# Nanobody substitutions against a Ferrimonas acetyltransferase

The target, a GNAT acetyltransferase domain-containing protein from Ferrimonas: MSCPDLICQPLEVMALPLVDRFYRQHGGKDRCRRHDRVWVARRQGRMVAVARRVPLESHWVLRGLLVDDTERRQGVATELLQCLLEECDEPLWCFALSHLKPLYVSLGFQCLDTAAEPLPKAVAGALAAYRRSQPGLLGFIRS

The starting nanobody: DVQLVESGGGLVQPGGSLRLSCAASESKFSLYAMAWYRQGPGEQRELVAVINKFGNTYYADSVKGRFTISRDNAKNMVYLLMSNLRPEDTAVYYCNRIFRDPWGQGTQVTVSS

The two are predicted to dock like this:
């Protein structure tokens, strides 16, 4: 009855085409770039989720979180992001709709609308740009 | 086979207090964020509070200042202390990990009219 353990780990740059295939197979529009740092979750060798740390000038942004539909509602996103964050000793930004706020606050992210510090220029610019197509996006930071 | 057991609900007058408990059969319980949710009559299930593995907490605006989430990792327990209860807090309360099925039976909280 117990499900096999989920294995979360960083992905080597040589294997990034597998991530692009995963996005395509699951209706995602994301594409990996050469400098992305990618984590994947696997169950018995099958890739079931992906997330990326994407460079933005001198900053990192969490992008491209996608979980296989058959694996939804099993806590996969949380486990993948916990693994990614354990390998992250730099600040990490994230932009997400409000229904995802509980996920990110549970992982130690702080919502920017309650932060005292001003946003870095590049991050503020990126958030503003994304809000043009998704006005409800919130910004998050984890140090 | 039940992995989450909520308890501590009951009938209470407005302004009263209750303490909900959640016993989790989850291996590696201390590694996961835990949350309380509630579902009122005819409503969608909504997030009430979160406590992460480090003890940091989040609360829905509707319950801030009135509810306190806590955990006991040695006993695999999560608690929700509810104070100054209002009729709109009437719901079945559930505990779970973030974005995870299945759910427990829940525990009914009724704030008398």
């Amino acid at each position: 009855m117990s499900c096999p353990d989920l294995i979360c780990q960083p992905l080597e740059v040589m294997a990034l085409p597998l991530v692009d295939r995963f996005y395509r197979q699951h209706g995602g529009k994301d594409r990996c770039r050469r400098h992305d740092r990618v984590w994947v979750a696997r169950r018995q060798g099958r890739m079931v989720a992906v997330a990326r740390r994407v460079p933005l000038e001198s900053h990192w942004v969490l992008r491209g979180l996608l979980v296989d539909d058959t694996e939804r509602r099993q806590g996969v996103a949380t486990e993948l992001l916990q693994c990614l964050l354990e390998e992250c000793d730099e600040p990490l930004w994230c932009f997400a709709l409000s229904h995802l706020k509980p996920l990110y606050v549970s992982l130690g992210f702080q919502c920017l609308d309650t932060a005292a510090e001003p946003l870095p220029k590049a991050v503020a610019g990126a958030l503003a740009a994304y809000r043009r197509s998704q006005p409800g996006l919130l910004g998050f930071i984890r140090s | 086979d039940v992995q989450l057991v909520e308890s501590g609900g009951g009938l209470v007058q407005p302004g009263g207090s209750l303490r909900l408990s959640c016993a989790a059969s989850e291996s590696k319980f201390s590694l996961y964020a835990m949350a309380w949710y509630r579902q009122g009559p005819g409503e969608q299930r909504e997030l009430v509070a979160v406590i992460n593995k480090f003890g940091n907490t989040y609360y829905a605006d509707s319950v801030k200042g009135r509810f306190t989430i806590s955990r006991d990792n040695a006993k695999n327990m999560v608690y929700l202390l509810m104070s100054n209860l209002r009729p709109e807090d009437t719901a079945v309360y559930y505990c779970n990990r973030i974005f995870r099925d299945p759910w427990g039976q829940g525990t009914q909280v009724t704030v008398s009219s």

The site comprised helical target residues within T78–E86 and H99–L107, plus loop residues C3, D5, R73–G75 and G108. It offered both charged and hydrophobic side chains.

All structures and outcomes here came from computation, with nothing measured in an assay. Each candidate was compared with the template, the best design up to that point. Nanobody positions are numbered sequentially, without an antibody scheme.

## Candidate 1: D101E

D101E lengthened an acidic side chain in the binder's CDR3. The starting nanobody had no reliable placement on the target, so none of its residues had known partners. Per the model, binding moved downward. The variant was also unplaced, leaving no structural explanation.

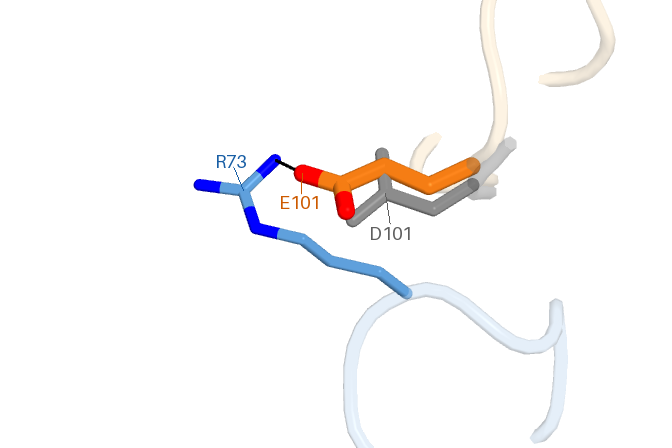
Binder D101E with target R73, showing the old side chain in gray, the new one in orange and target residues in blue. These views use one predicted model apiece and draw its polar contacts as dashes; only those that persist from model to model count as bonds in the text.

## Candidate 2: Y32F+V50T+F99D

These substitutions removed a hydroxyl in CDR1, added one in CDR2 and replaced a CDR3 ring with a carboxylate. The variant was a weaker predicted binder than the template. No dependable pose emerged, and no single substitution could be blamed.

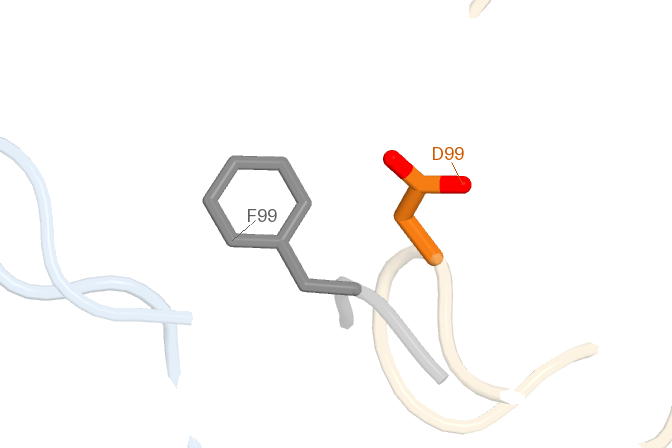
F99D, with the old binder overlaid on the new pose and no target residue near enough to draw.

## Candidate 3: V50H+D101E

A polar ring replaced valine in CDR2, alongside the longer CDR3 acid. This sequence was predicted to bind more loosely, and its placement stayed uncertain. D101E had been unfavorable alone, so the histidine's effect was unclear.

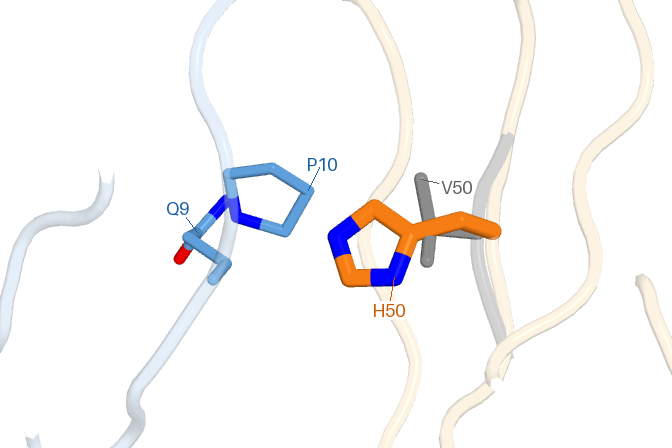
V50H with target Q9 and P10, the old binder overlaid on the new pose.

## Candidate 4: Y58W

Y58W enlarged an aromatic side chain in CDR2. From what the model said, it likely diminished binding. Neither ring had trustworthy contacts to explain why.

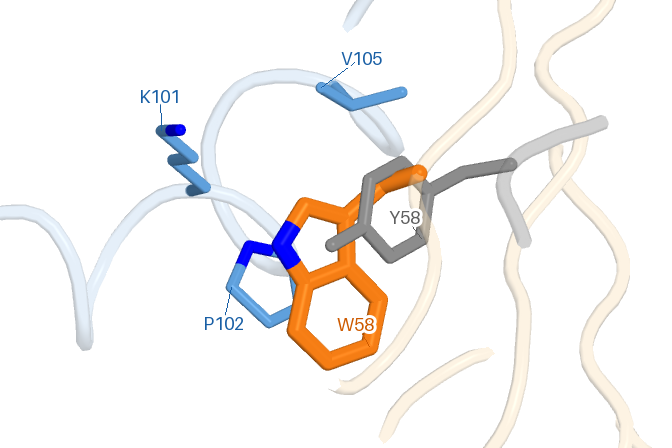
Y58W with target K101, P102 and V105.

## Candidate 5: Y32M+R100H

Flexible methionine replaced a CDR1 tyrosine, and mostly neutral histidine replaced a CDR3 arginine. Modelled binding moved neither up nor down appreciably. The complex remained ill-defined, and the template was kept.

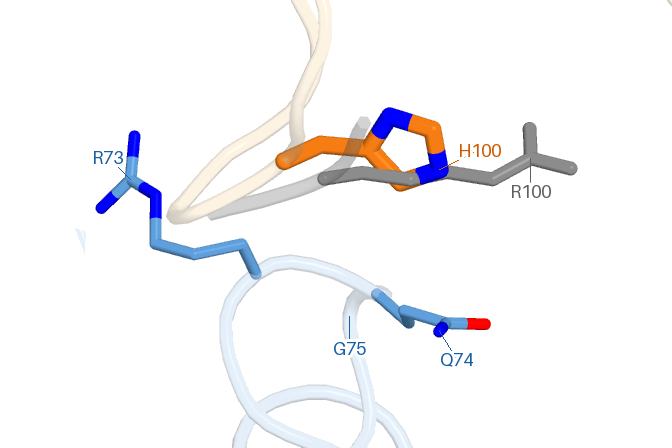
R100H with target R73, Q74 and G75.

## Candidate 6: I98Y+D101E

An aromatic ring replaced a branched CDR3 side chain, again with the longer acid. The variant was computed to be a weaker binder. It found no convincing pose, and the tyrosine's effect could not be separated from the glutamate's.

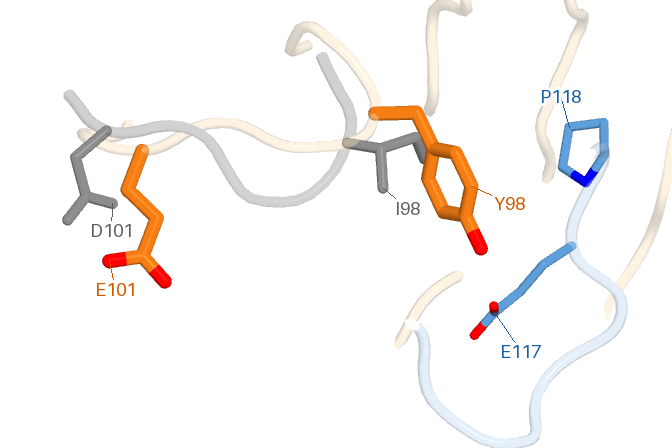
I98Y+D101E with target E117 and P118, the old binder overlaid on the new pose.

## Candidate 7: I98L

I98L shifted a branch point in CDR3 while preserving size and hydrophobicity. This sequence bound more loosely in the prediction. Side-chain shape may have mattered, but no reliable contacts showed how.

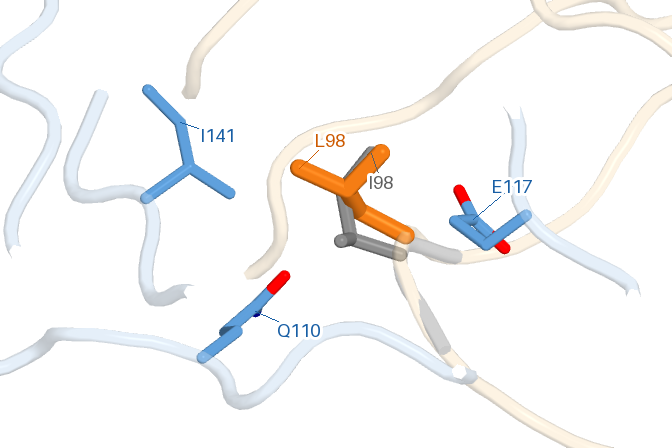
I98L with target Q110, E117 and I141, the old binder overlaid on the new pose.

## Candidate 8: F99Y+D101E

A CDR3 ring gained a hydroxyl, and the nearby acid was lengthened. The model suggested that the pair diminished binding. The pose stayed unresolved, and D101E again obscured its partner's effect.

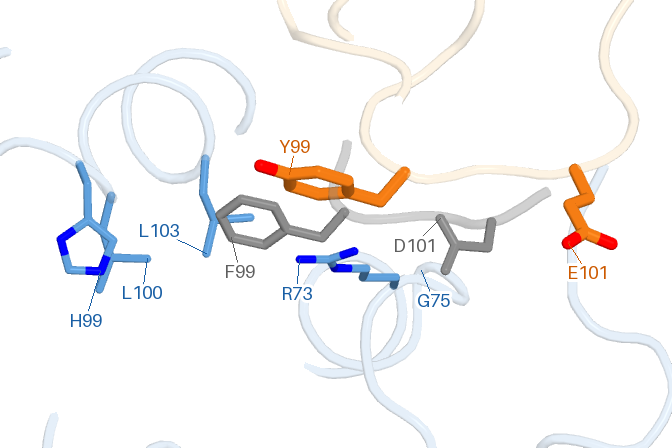
F99Y+D101E with target R73, G75, H99, L100 and L103.

## Candidate 9: L31R

L31R put a long, positive side chain in place of a CDR1 leucine with no assignable contacts. Predicted binding moved upward, and this candidate became the template.

The nanobody now had a credible pose. Its R31 formed a salt bridge with target E79 and a backbone hydrogen bond to target Q82. Pairing with the helix's carboxylate, which leucine could not do, probably helped settle the orientation.

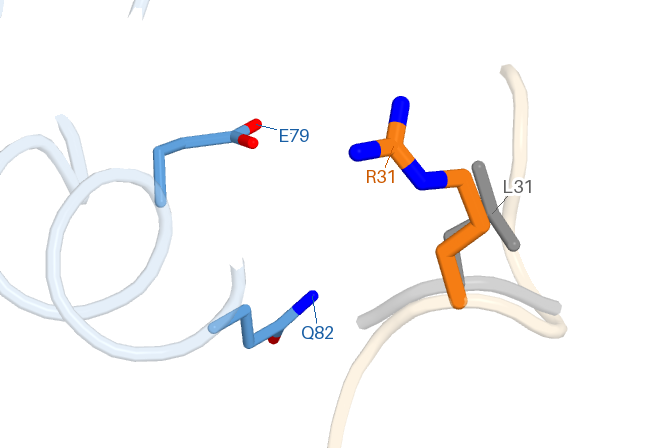
L31R with target E79 and Q82.

## Candidate 10: N52Y+R100L

Binder N52, in CDR2, had only grazed target S106 and G108, while binder R100 had rested against target Q74. With tyrosine and leucine in their places, the variant was a far weaker predicted binder.

The pose became uncertain again. Tyrosine may have crowded the end of the helix, or leucine may have suited polar Q74 poorly.

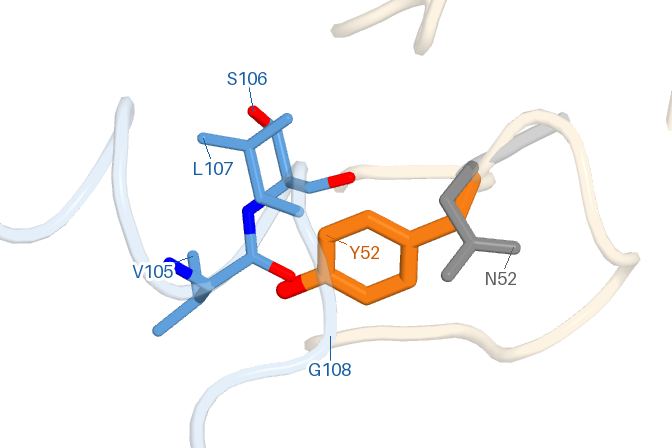
N52Y with target V105, S106, L107 and G108, the variant overlaid on the earlier pose.

## Candidate 11: R31A+N52V+R100K

These substitutions replaced the binder's links to target E79 and Q82 (R31), S106 and G108 (N52), and Q74 (R100). The sequence was predicted to bind much more loosely.

No reliable pose survived. Losing the R31 salt bridge was a plausible cause, given candidate 9, though the other substitutions could have contributed.

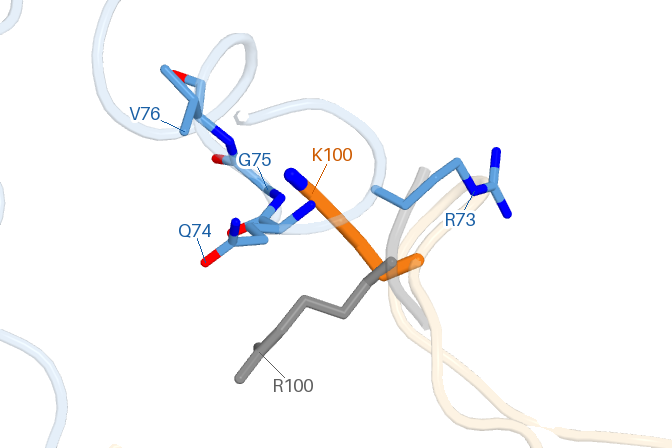
R100K with target R73, Q74, G75 and V76, the variant overlaid on the earlier pose.

## Candidate 12: Y58W

Y58W was now made on the L31R template, where the tyrosine lay against target K101 and V105. According to the model, it likely diminished binding sharply. The placement was lost, perhaps because the larger ring did not fit this arrangement of CDR2.

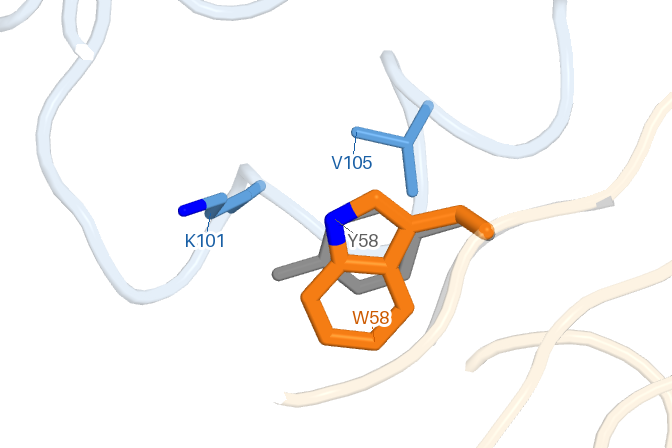
Y58W with target K101 and V105, the variant overlaid on the earlier pose.

## Candidate 13: A33I+N56I+R100Y

In the template, binder A33 had touched target S106, N56 had lacked a steady partner, and R100 had contacted target Q74. Computed binding moved far upward, making this the new template.

Binder I33 packed against target T78, Q82 and L107, I56 against S106, and Y100 against Q74. Binder K28 gained a salt bridge with target D5, and N52 now pressed against S106 and hydrogen-bonded to its backbone. Meanwhile, binder Y32 lost its packing and hydrogen bond with target E79, and I98 left S106.

The isoleucines plausibly covered the helices better than alanine and asparagine had, but the gain could be credited only to the whole set.

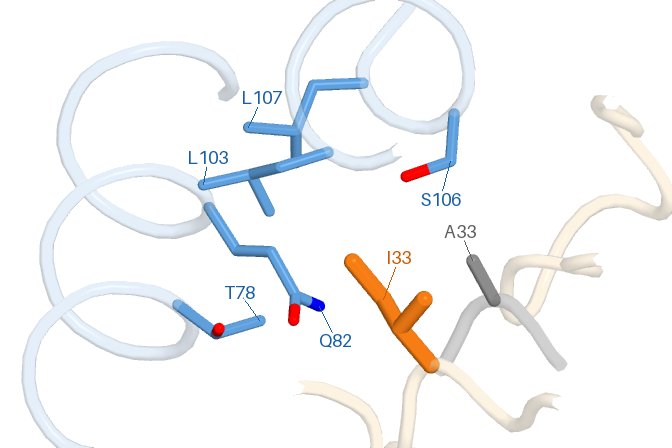
A33I with target T78, Q82, L103, S106 and L107.

## Candidate 14: K28S

Serine replaced the CDR1 lysine that paired with target D5. The variant was about the same as the template in predicted binding, so K28 stayed.

S28 had no steady partner, and binder R31 lost its hydrogen bond to target Q82. Both interactions seemed dispensable here, perhaps because exposed polar groups are well satisfied by water.

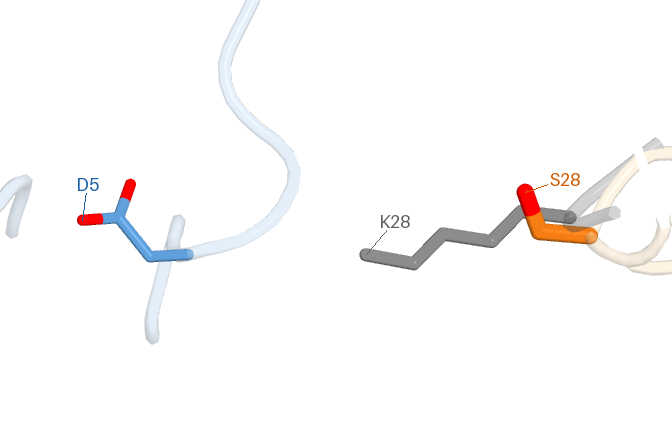
K28S with target D5.

## Candidate 15: K53G+Y58W

In CDR2, K53 had formed a salt bridge with target E86, and Y58 had contacted target K101, P102 and V105. The sequence containing both substitutions was predicted to bind more tightly and became the template.

G53 made no lasting contact, and W58 lay on target P102 and V105, a nonpolar surface suited to an indole ring. Binder I33 no longer touched target Q82. Because Y58W alone had been unfavorable on earlier templates, glycine's flexibility or the substitutions from candidate 13 may have accommodated it. K53G was never tested alone.

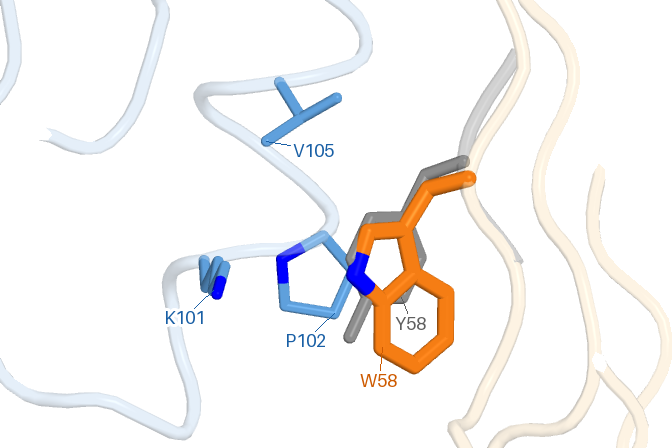
Y58W with target K101, P102 and V105.

## The resulting design

The best design overall carried L31R+A33I+K53G+N56I+Y58W+R100Y. It had a confidently modelled interface and far better predicted binding than the start.

Its sequence: DVQLVESGGGLVQPGGSLRLSCAASESKFSRYIMAWYRQGPGEQRELVAVINGFGITWYADSVKGRFTISRDNAKNMVYLLMSNLRPEDTAVYYCNRIFYDPWGQGTQVTVSS

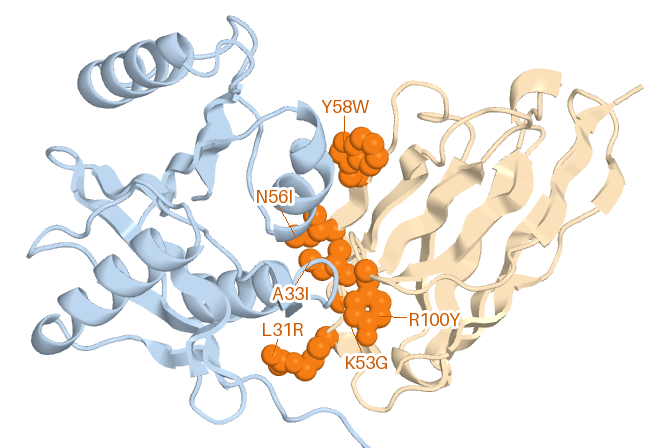
The final complex, with the target in pale blue, the binder in pale orange and substituted side chains as orange spheres.

## What this target wants from a binder

The predictions favored hydrophobic coverage of the helices. Binder I33 covered target T78 and L107, and I56 covered S106. Binder W58 and framework L47 met target P102, while I98 lay on target P102 and L103, and F99 on target L100 and L103.

Polar partners surrounded this core. Arginine was favored at binder position 31, although R31 finally kept only its backbone bond to target Q82, with binder R97 pairing with E79. The small amide of binder N52 bonded to the target's S106 backbone, and the ring of Y100 rested on target Q74. Binder D101 held target R73 through packing, a salt bridge and a backbone hydrogen bond. Salt bridges to target D5 and E86 appeared optional.

The predictions argued against D101E and I98L, though both were tested only before a pose emerged. They also disfavored the combinations that replaced N52, and Y58W without its accompanying substitutions.